Client: The target is a heme-binding protein from Actinomycetes, with this sequence: MDAFQKLKKFADVCEEVAAARGIPICVTVLDAHNNPVLLHRMPGSGIITLEMAERKAYTSVALGCETYALKAGIQPGQPLYSLTTSSSRLIAFGGGTCVRFGSEVFGIGISGGPTEVEDMEILRDARIKFGDGEWAPDSMGTD

The starting minibinder is: SPGGETRTLFVRLDDGRIETVRIALDASDEEIDALFDRFAELLPKVPPIRAHVMAAFLDATGDERDDPAFRASFQRRLDRFARALEARQ

Consultant: All structures and binding changes here are computed predictions, not measurements.

Client: Is changing binder phenylalanine 10 to isoleucine, leucine 25 to glutamine, proline 48 to lysine and glycine 62 to alanine expected to weaken binding?

Consultant: Yes, weaker binding is predicted. Only Phe10, on the binder's first strand, has steady contacts beforehand, lying against target Gly64, Cys98, Val99, Arg100, Val105 and Ala136. Isoleucine may fill that site poorly, but the design cannot be placed reliably, and any of the substitutions could contribute.

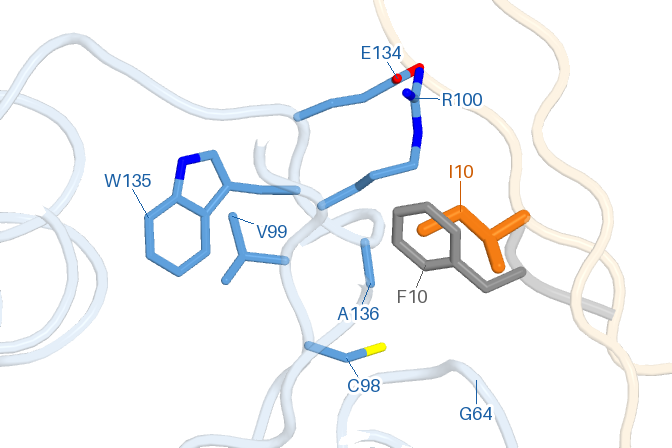
Phenylalanine 10 (gray) to isoleucine (orange), overlaid on the earlier pose, with target residues including Cys98 and Val99 in blue. In every panel, a dashed line is a polar contact in that particular model; the description keeps to bonds found in a majority of the models.

Client: Is predicted binding enhanced by glycine 3 to proline, arginine 7 to glycine, arginine 17 to threonine and proline 47 to glycine?

Consultant: No, diminished, and the binding position becomes uncertain. Glycine removes the binder Arg7 side chain that rests on target Pro137, and both new glycines may loosen the backbone.

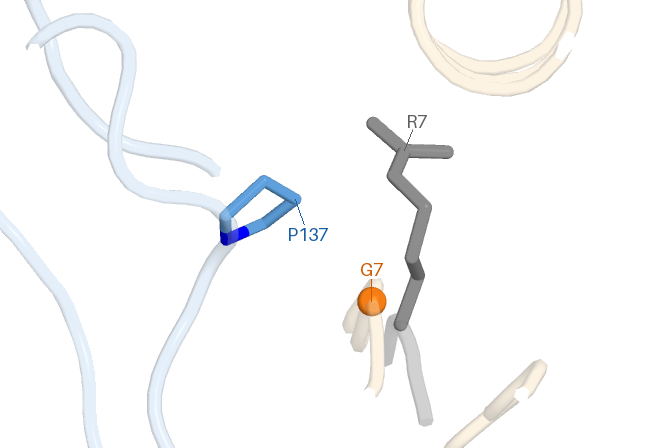
Arginine 7 to glycine, beside target Pro137.

Client: Does arginine 17 to glutamate show enhanced predicted affinity over the parent sequence, meaning the best design so far?

Consultant: No, comparable, so it is not kept. Neither side chain at this second-strand position steadily touches the target, which probably explains why reversing the charge matters little.

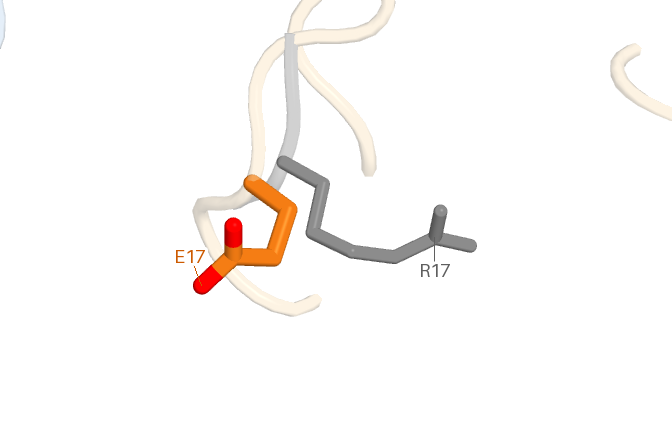
Arginine 17 to glutamate, with no target residue nearby.

Client: Would arginine 7 to glutamine, threonine 20 to lysine, valine 53 to leucine and phenylalanine 57 to isoleucine be worth keeping?

Consultant: No, predicted binding declines. In the parent sequence, Val53 on the second helix meets target Cys65, while binder Arg7 and Phe57 meet target Pro137. These fits may be disturbed, and binder Lys20 might repel target Arg100, but there is no dependable complex to confirm either idea.

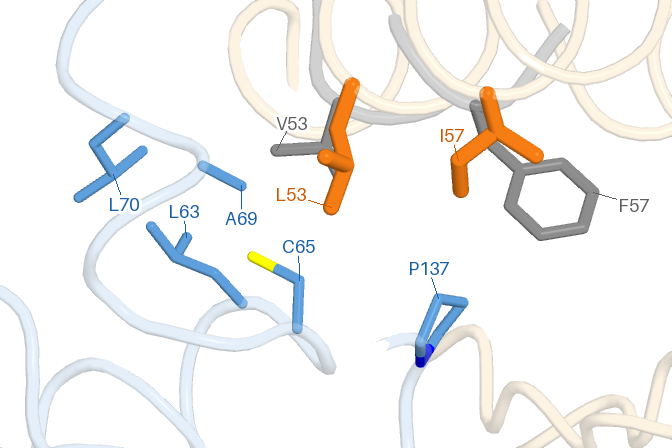
Valine 53 to leucine and phenylalanine 57 to isoleucine, overlaid on the earlier pose near target Cys65 and Pro137.

Client: Is changing serine 1 to asparagine, threonine 8 to isoleucine, phenylalanine 10 to tyrosine and histidine 52 to valine likely to harm binding?

Consultant: Yes, it is predicted to be harmful, so the starting design stays. Isoleucine lacks the hydroxyl of binder Thr8, a residue that hydrogen-bonds to target Glu134. Tyrosine adds a hydroxyl at a closely surrounded site, and valine may fall short of target Pro79 and Leu80, which the histidine touches. Without a trustworthy pose, these remain possibilities.

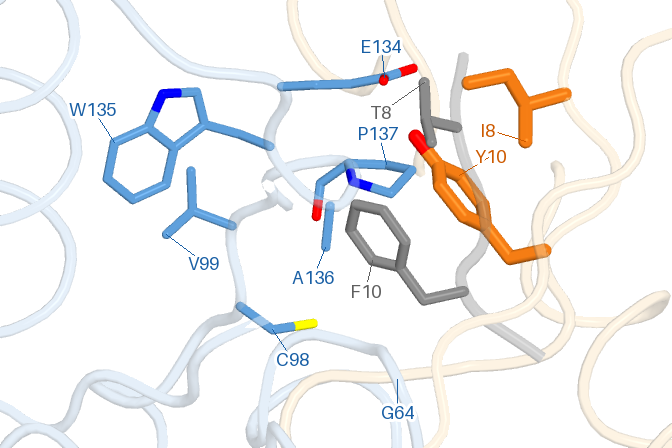
Phenylalanine 10 to tyrosine and threonine 8 to isoleucine, overlaid on the earlier pose near target Cys98 and Glu134.

Client: Would weaker binding be expected with alanine 56 to leucine?

Consultant: No, better binding is predicted, and this becomes the parent sequence. Alanine on the second helix makes no lasting contact, whereas leucine reaches target Leu70 and Gly73. The longer side chain probably helps by burying more nonpolar surface.

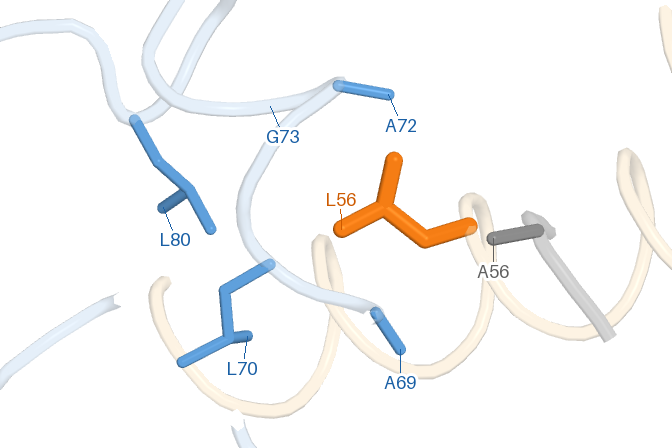
Alanine 56 to leucine, near target Leu70 and Gly73.

Client: Is predicted binding enhanced by alanine 60 to isoleucine?

Consultant: No, diminished. Binder Ala60, one helical turn further along, has no steady contact, and the new design docks uncertainly. The contacts do not explain the decline.

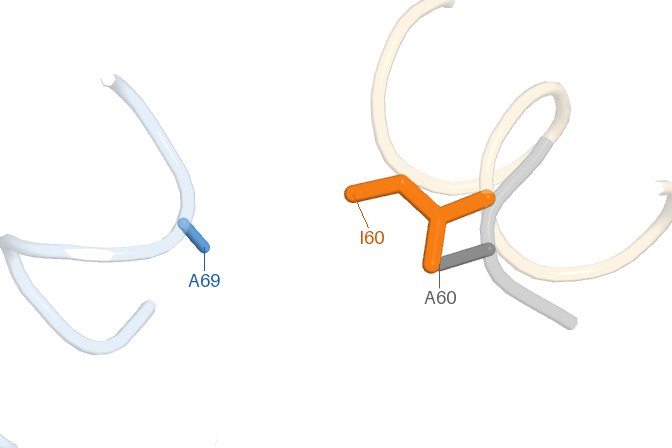
Alanine 60 to isoleucine, near target Ala69.

Client: Does phenylalanine 39 to alanine show enhanced predicted affinity over the parent sequence?

Consultant: No, greatly diminished, with no reliable placement. Phe39, on the binder's first helix, has no steady target partner. Its ring may instead support the binder's own core, where alanine would leave a cavity.

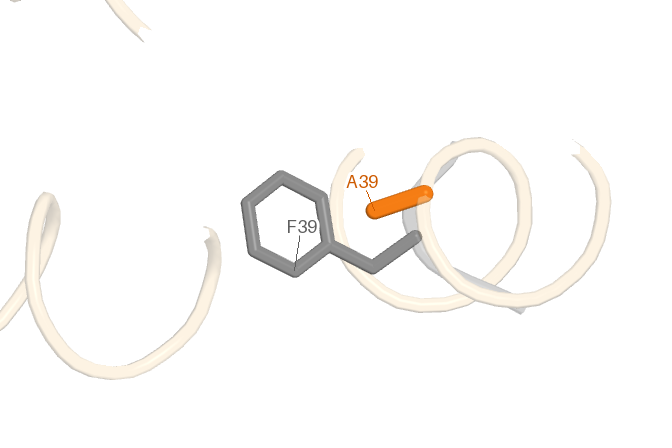
Phenylalanine 39 to alanine, overlaid on the earlier pose, with no target residue nearby.

Client: Would threonine 8 to valine, arginine 12 to lysine, arginine 50 to valine and phenylalanine 57 to isoleucine be worth keeping?

Consultant: Yes, predicted binding improves, and all four carry forward. Binder Lys12 keeps the hydrogen bond to target Ala32's backbone, adds one to Val61's, and lies along Val61, Ala62 and Leu63. Binder Val50 trades a hydrogen bond to target Ala62 for contact with Leu63, while binder Ile57 meets target Cys65. Binder Val8 still touches target Glu134 but loses its hydrogen bond. Better nonpolar fit may outweigh the lost bonds, though no single substitution can take the credit.

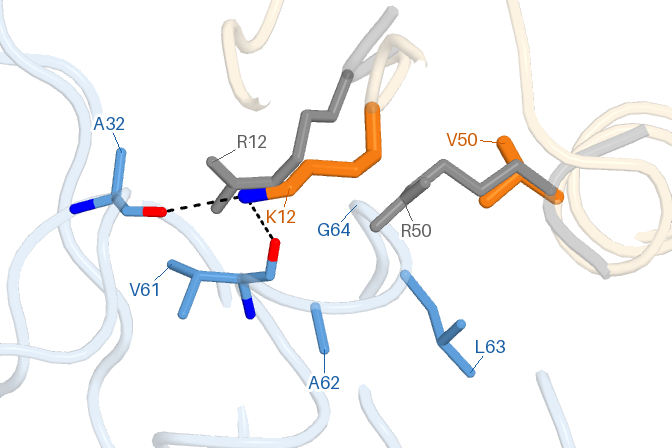
Arginine 12 to lysine and arginine 50 to valine, near target Ala32, Val61 and Leu63.

Client: Is changing arginine 7 to histidine, valine 8 to threonine, arginine 17 to glutamate and threonine 61 to isoleucine likely to harm binding?

Consultant: No, it is predicted to be beneficial, giving a new parent sequence. Binder positions 7 and 8 still touch target Pro137 and Glu134 respectively, binder Glu17 grazes target His33, and binder Ile61 has no steady partner. Such similar contacts leave the gain unexplained.

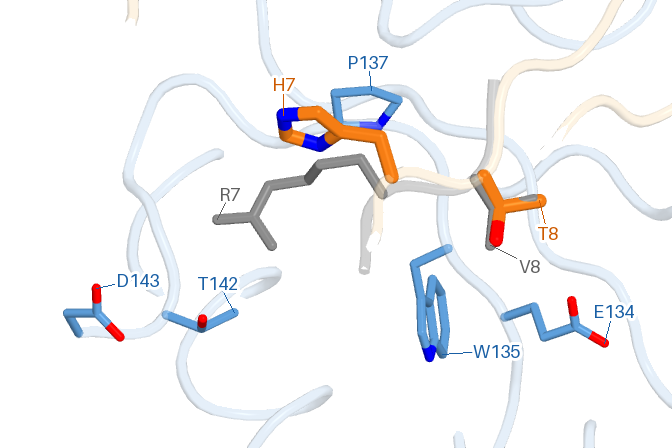
Valine 8 to threonine and arginine 7 to histidine, near target Glu134 and Pro137.

Client: Would weaker binding be expected with glutamate 5 to arginine, threonine 8 to isoleucine, leucine 9 to proline and valine 50 to leucine?

Consultant: Yes, much weaker binding is predicted. Binder positions 8, 9 and 50 keep their partners, but Lys12 no longer rests against target Val61 and Leu63, and binder Ile18 leaves target Ala32. Proline lacks a backbone amide hydrogen and may distort the first strand, although its effect is not isolated.

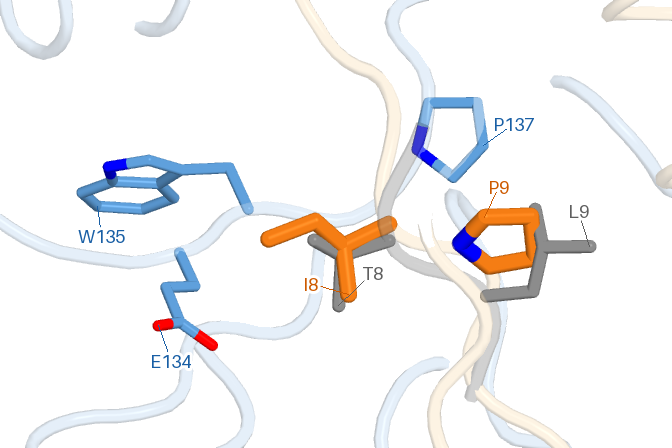
Threonine 8 to isoleucine and leucine 9 to proline, near target Glu134, Trp135 and Pro137.

Client: Is predicted binding enhanced by lysine 12 to arginine, isoleucine 18 to phenylalanine, valine 50 to glutamine and histidine 52 to phenylalanine?

Consultant: No, diminished. Binder Gln50 gains a hydrogen bond to target Leu63, and binder Phe52 reaches target Gly73. However, binder Arg12 loses packing against target Val61 and Leu63, and binder Ile49 and Leu56 lose target Leu83 and Ala72 respectively. The bulkier side chains may keep their neighbors from settling closely.

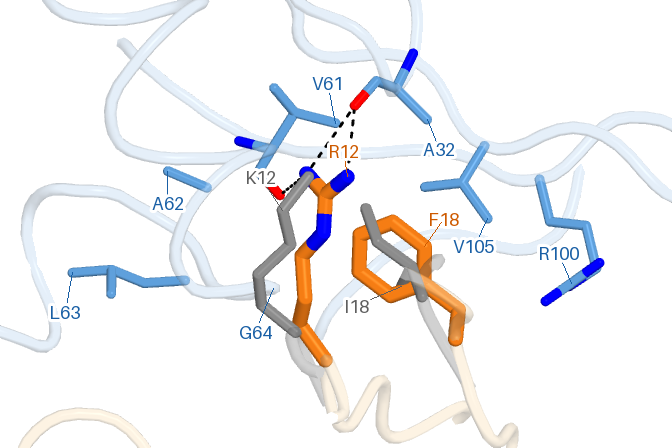
Lysine 12 to arginine and isoleucine 18 to phenylalanine, near target Ala32, Val61 and Val105.

Client: Does alanine 60 to isoleucine show enhanced predicted affinity over the current parent sequence?

Consultant: No, comparable, so alanine stays. Isoleucine now reaches target Ala69, which alanine does not, without evident benefit. Given the earlier decline, its effect seems to depend on the surrounding sequence.

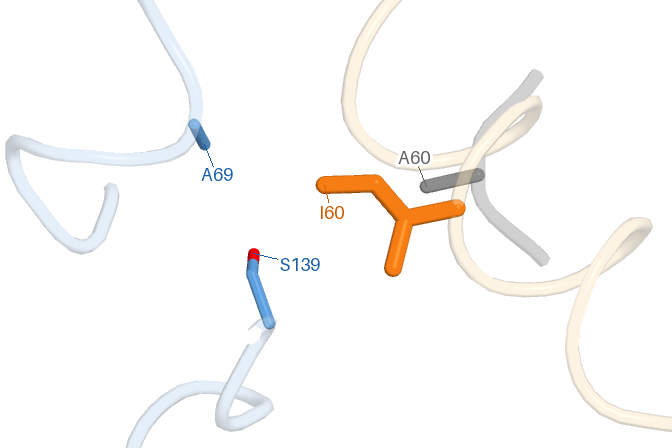
Alanine 60 to isoleucine, near target Ala69 and Ser139.

Client: Would glutamate 5 to lysine, leucine 25 to alanine, proline 47 to serine and glutamate 64 to lysine be worth keeping?

Consultant: Yes, predicted binding improves, and this becomes the parent sequence. None of these positions has a steady contact beforehand. Now binder Lys64 hydrogen-bonds to target Asp138's backbone, and binder Lys5 brushes target Asp143, though binder His7 loses target Pro137. Lysines plausibly suit this acidic stretch better than glutamates, but the loop substitutions at 25 and 47 could also contribute indirectly.

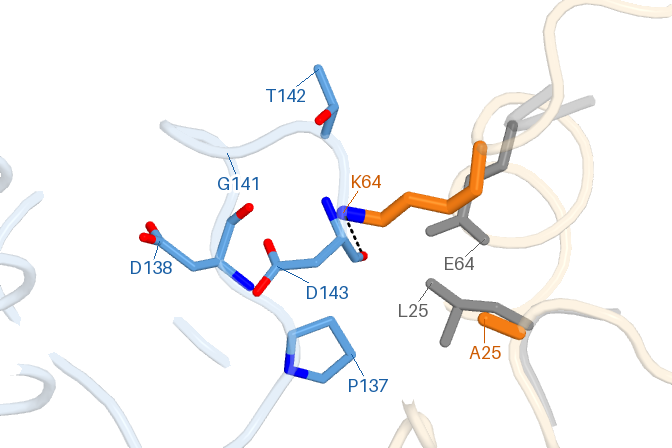
Glutamate 64 to lysine and leucine 25 to alanine, with target Asp138 and Asp143.

Client: Is changing glutamate 17 to aspartate, valine 50 to alanine, histidine 52 to tyrosine and valine 53 to leucine likely to harm binding?

Consultant: Yes, it is predicted to be very harmful. Binder Ala50 no longer reaches target Leu63, and binder Leu53 loses target Cys65. Binder Tyr52 picks up target Gly73, but binder Leu56 loses it, and Lys64's hydrogen bond disappears. The second helix probably sits less well as a whole.

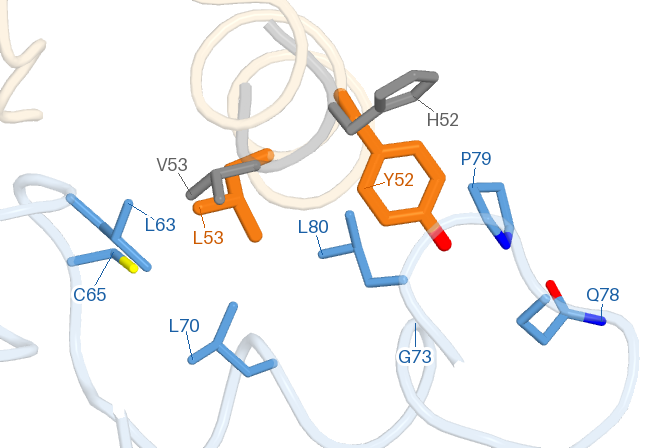
Valine 53 to leucine and histidine 52 to tyrosine, near target Cys65, Gly73 and Pro79.

Client: Would weaker binding be expected with phenylalanine 10 to methionine, lysine 12 to proline, isoleucine 18 to glutamine and leucine 56 to methionine?

Consultant: Yes, far weaker binding is predicted. Binder Pro12 cannot donate lysine's hydrogen bonds to target Ala32 and Val61. Binder Met10 loses target Gly64, binder Gln18 loses target Val61, and binder Met56 keeps only target Leu70. The damage may be shared between the strands and the helix.

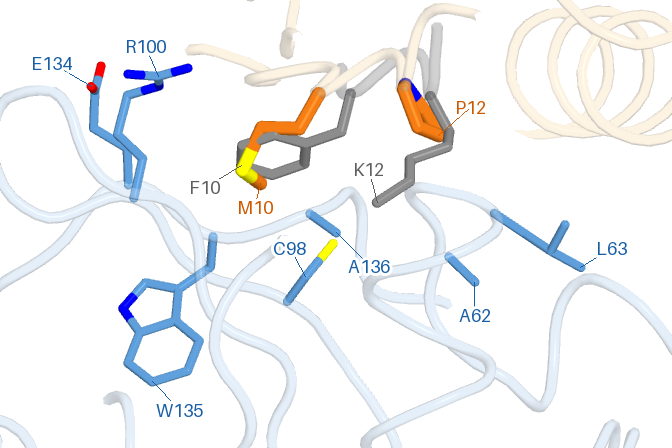
Phenylalanine 10 to methionine and lysine 12 to proline, near target Ala62, Leu63 and Cys98.

Client: Which design is best overall?

Consultant: The one that introduces Lys5, Ala25, Ser47 and Lys64. It has a confidently modelled interface and is predicted to bind far better than the start: SPGGKTHTLFVKLDDGEIETVRIAADASDEEIDALFDRFAELLPKVSPIVAHVMALILDAIGDKRDDPAFRASFQRRLDRFARALEARQ

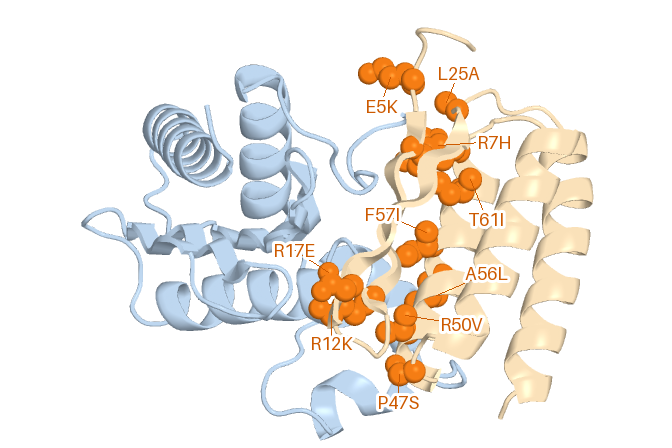
The final complex, with the target pale blue, the binder pale orange and side chains that differ from the start as orange spheres.

Client: What does this target want from a binder?

Consultant: On the binder's strands, the predictions favor phenylalanine at 10 for the site around target Cys98 and Val105, lysine at 12 to bond with the backbone of target Ala32 and Val61, and isoleucine at 18 beside it. Binder Thr20 and Arg22 supply polar partners for target Arg100 and Glu134.

On the second helix, they favor well-sized aliphatic side chains against target Leu63, Cys65 and Leu70: valines at 50 and 53, isoleucine at 57, and leucine at 56, the only gain traced to a single substitution. Binder Ile49 and His52 cover target Leu83, Pro79 and Leu80, while lysines at 5 and 64 appear to suit the target's acidic tail.

They argue against removing binder Phe39 and, less certainly because the substitutions come in groups, against replacing Phe10, putting proline in the first strand, enlarging Val53 or moving away from valine at 50.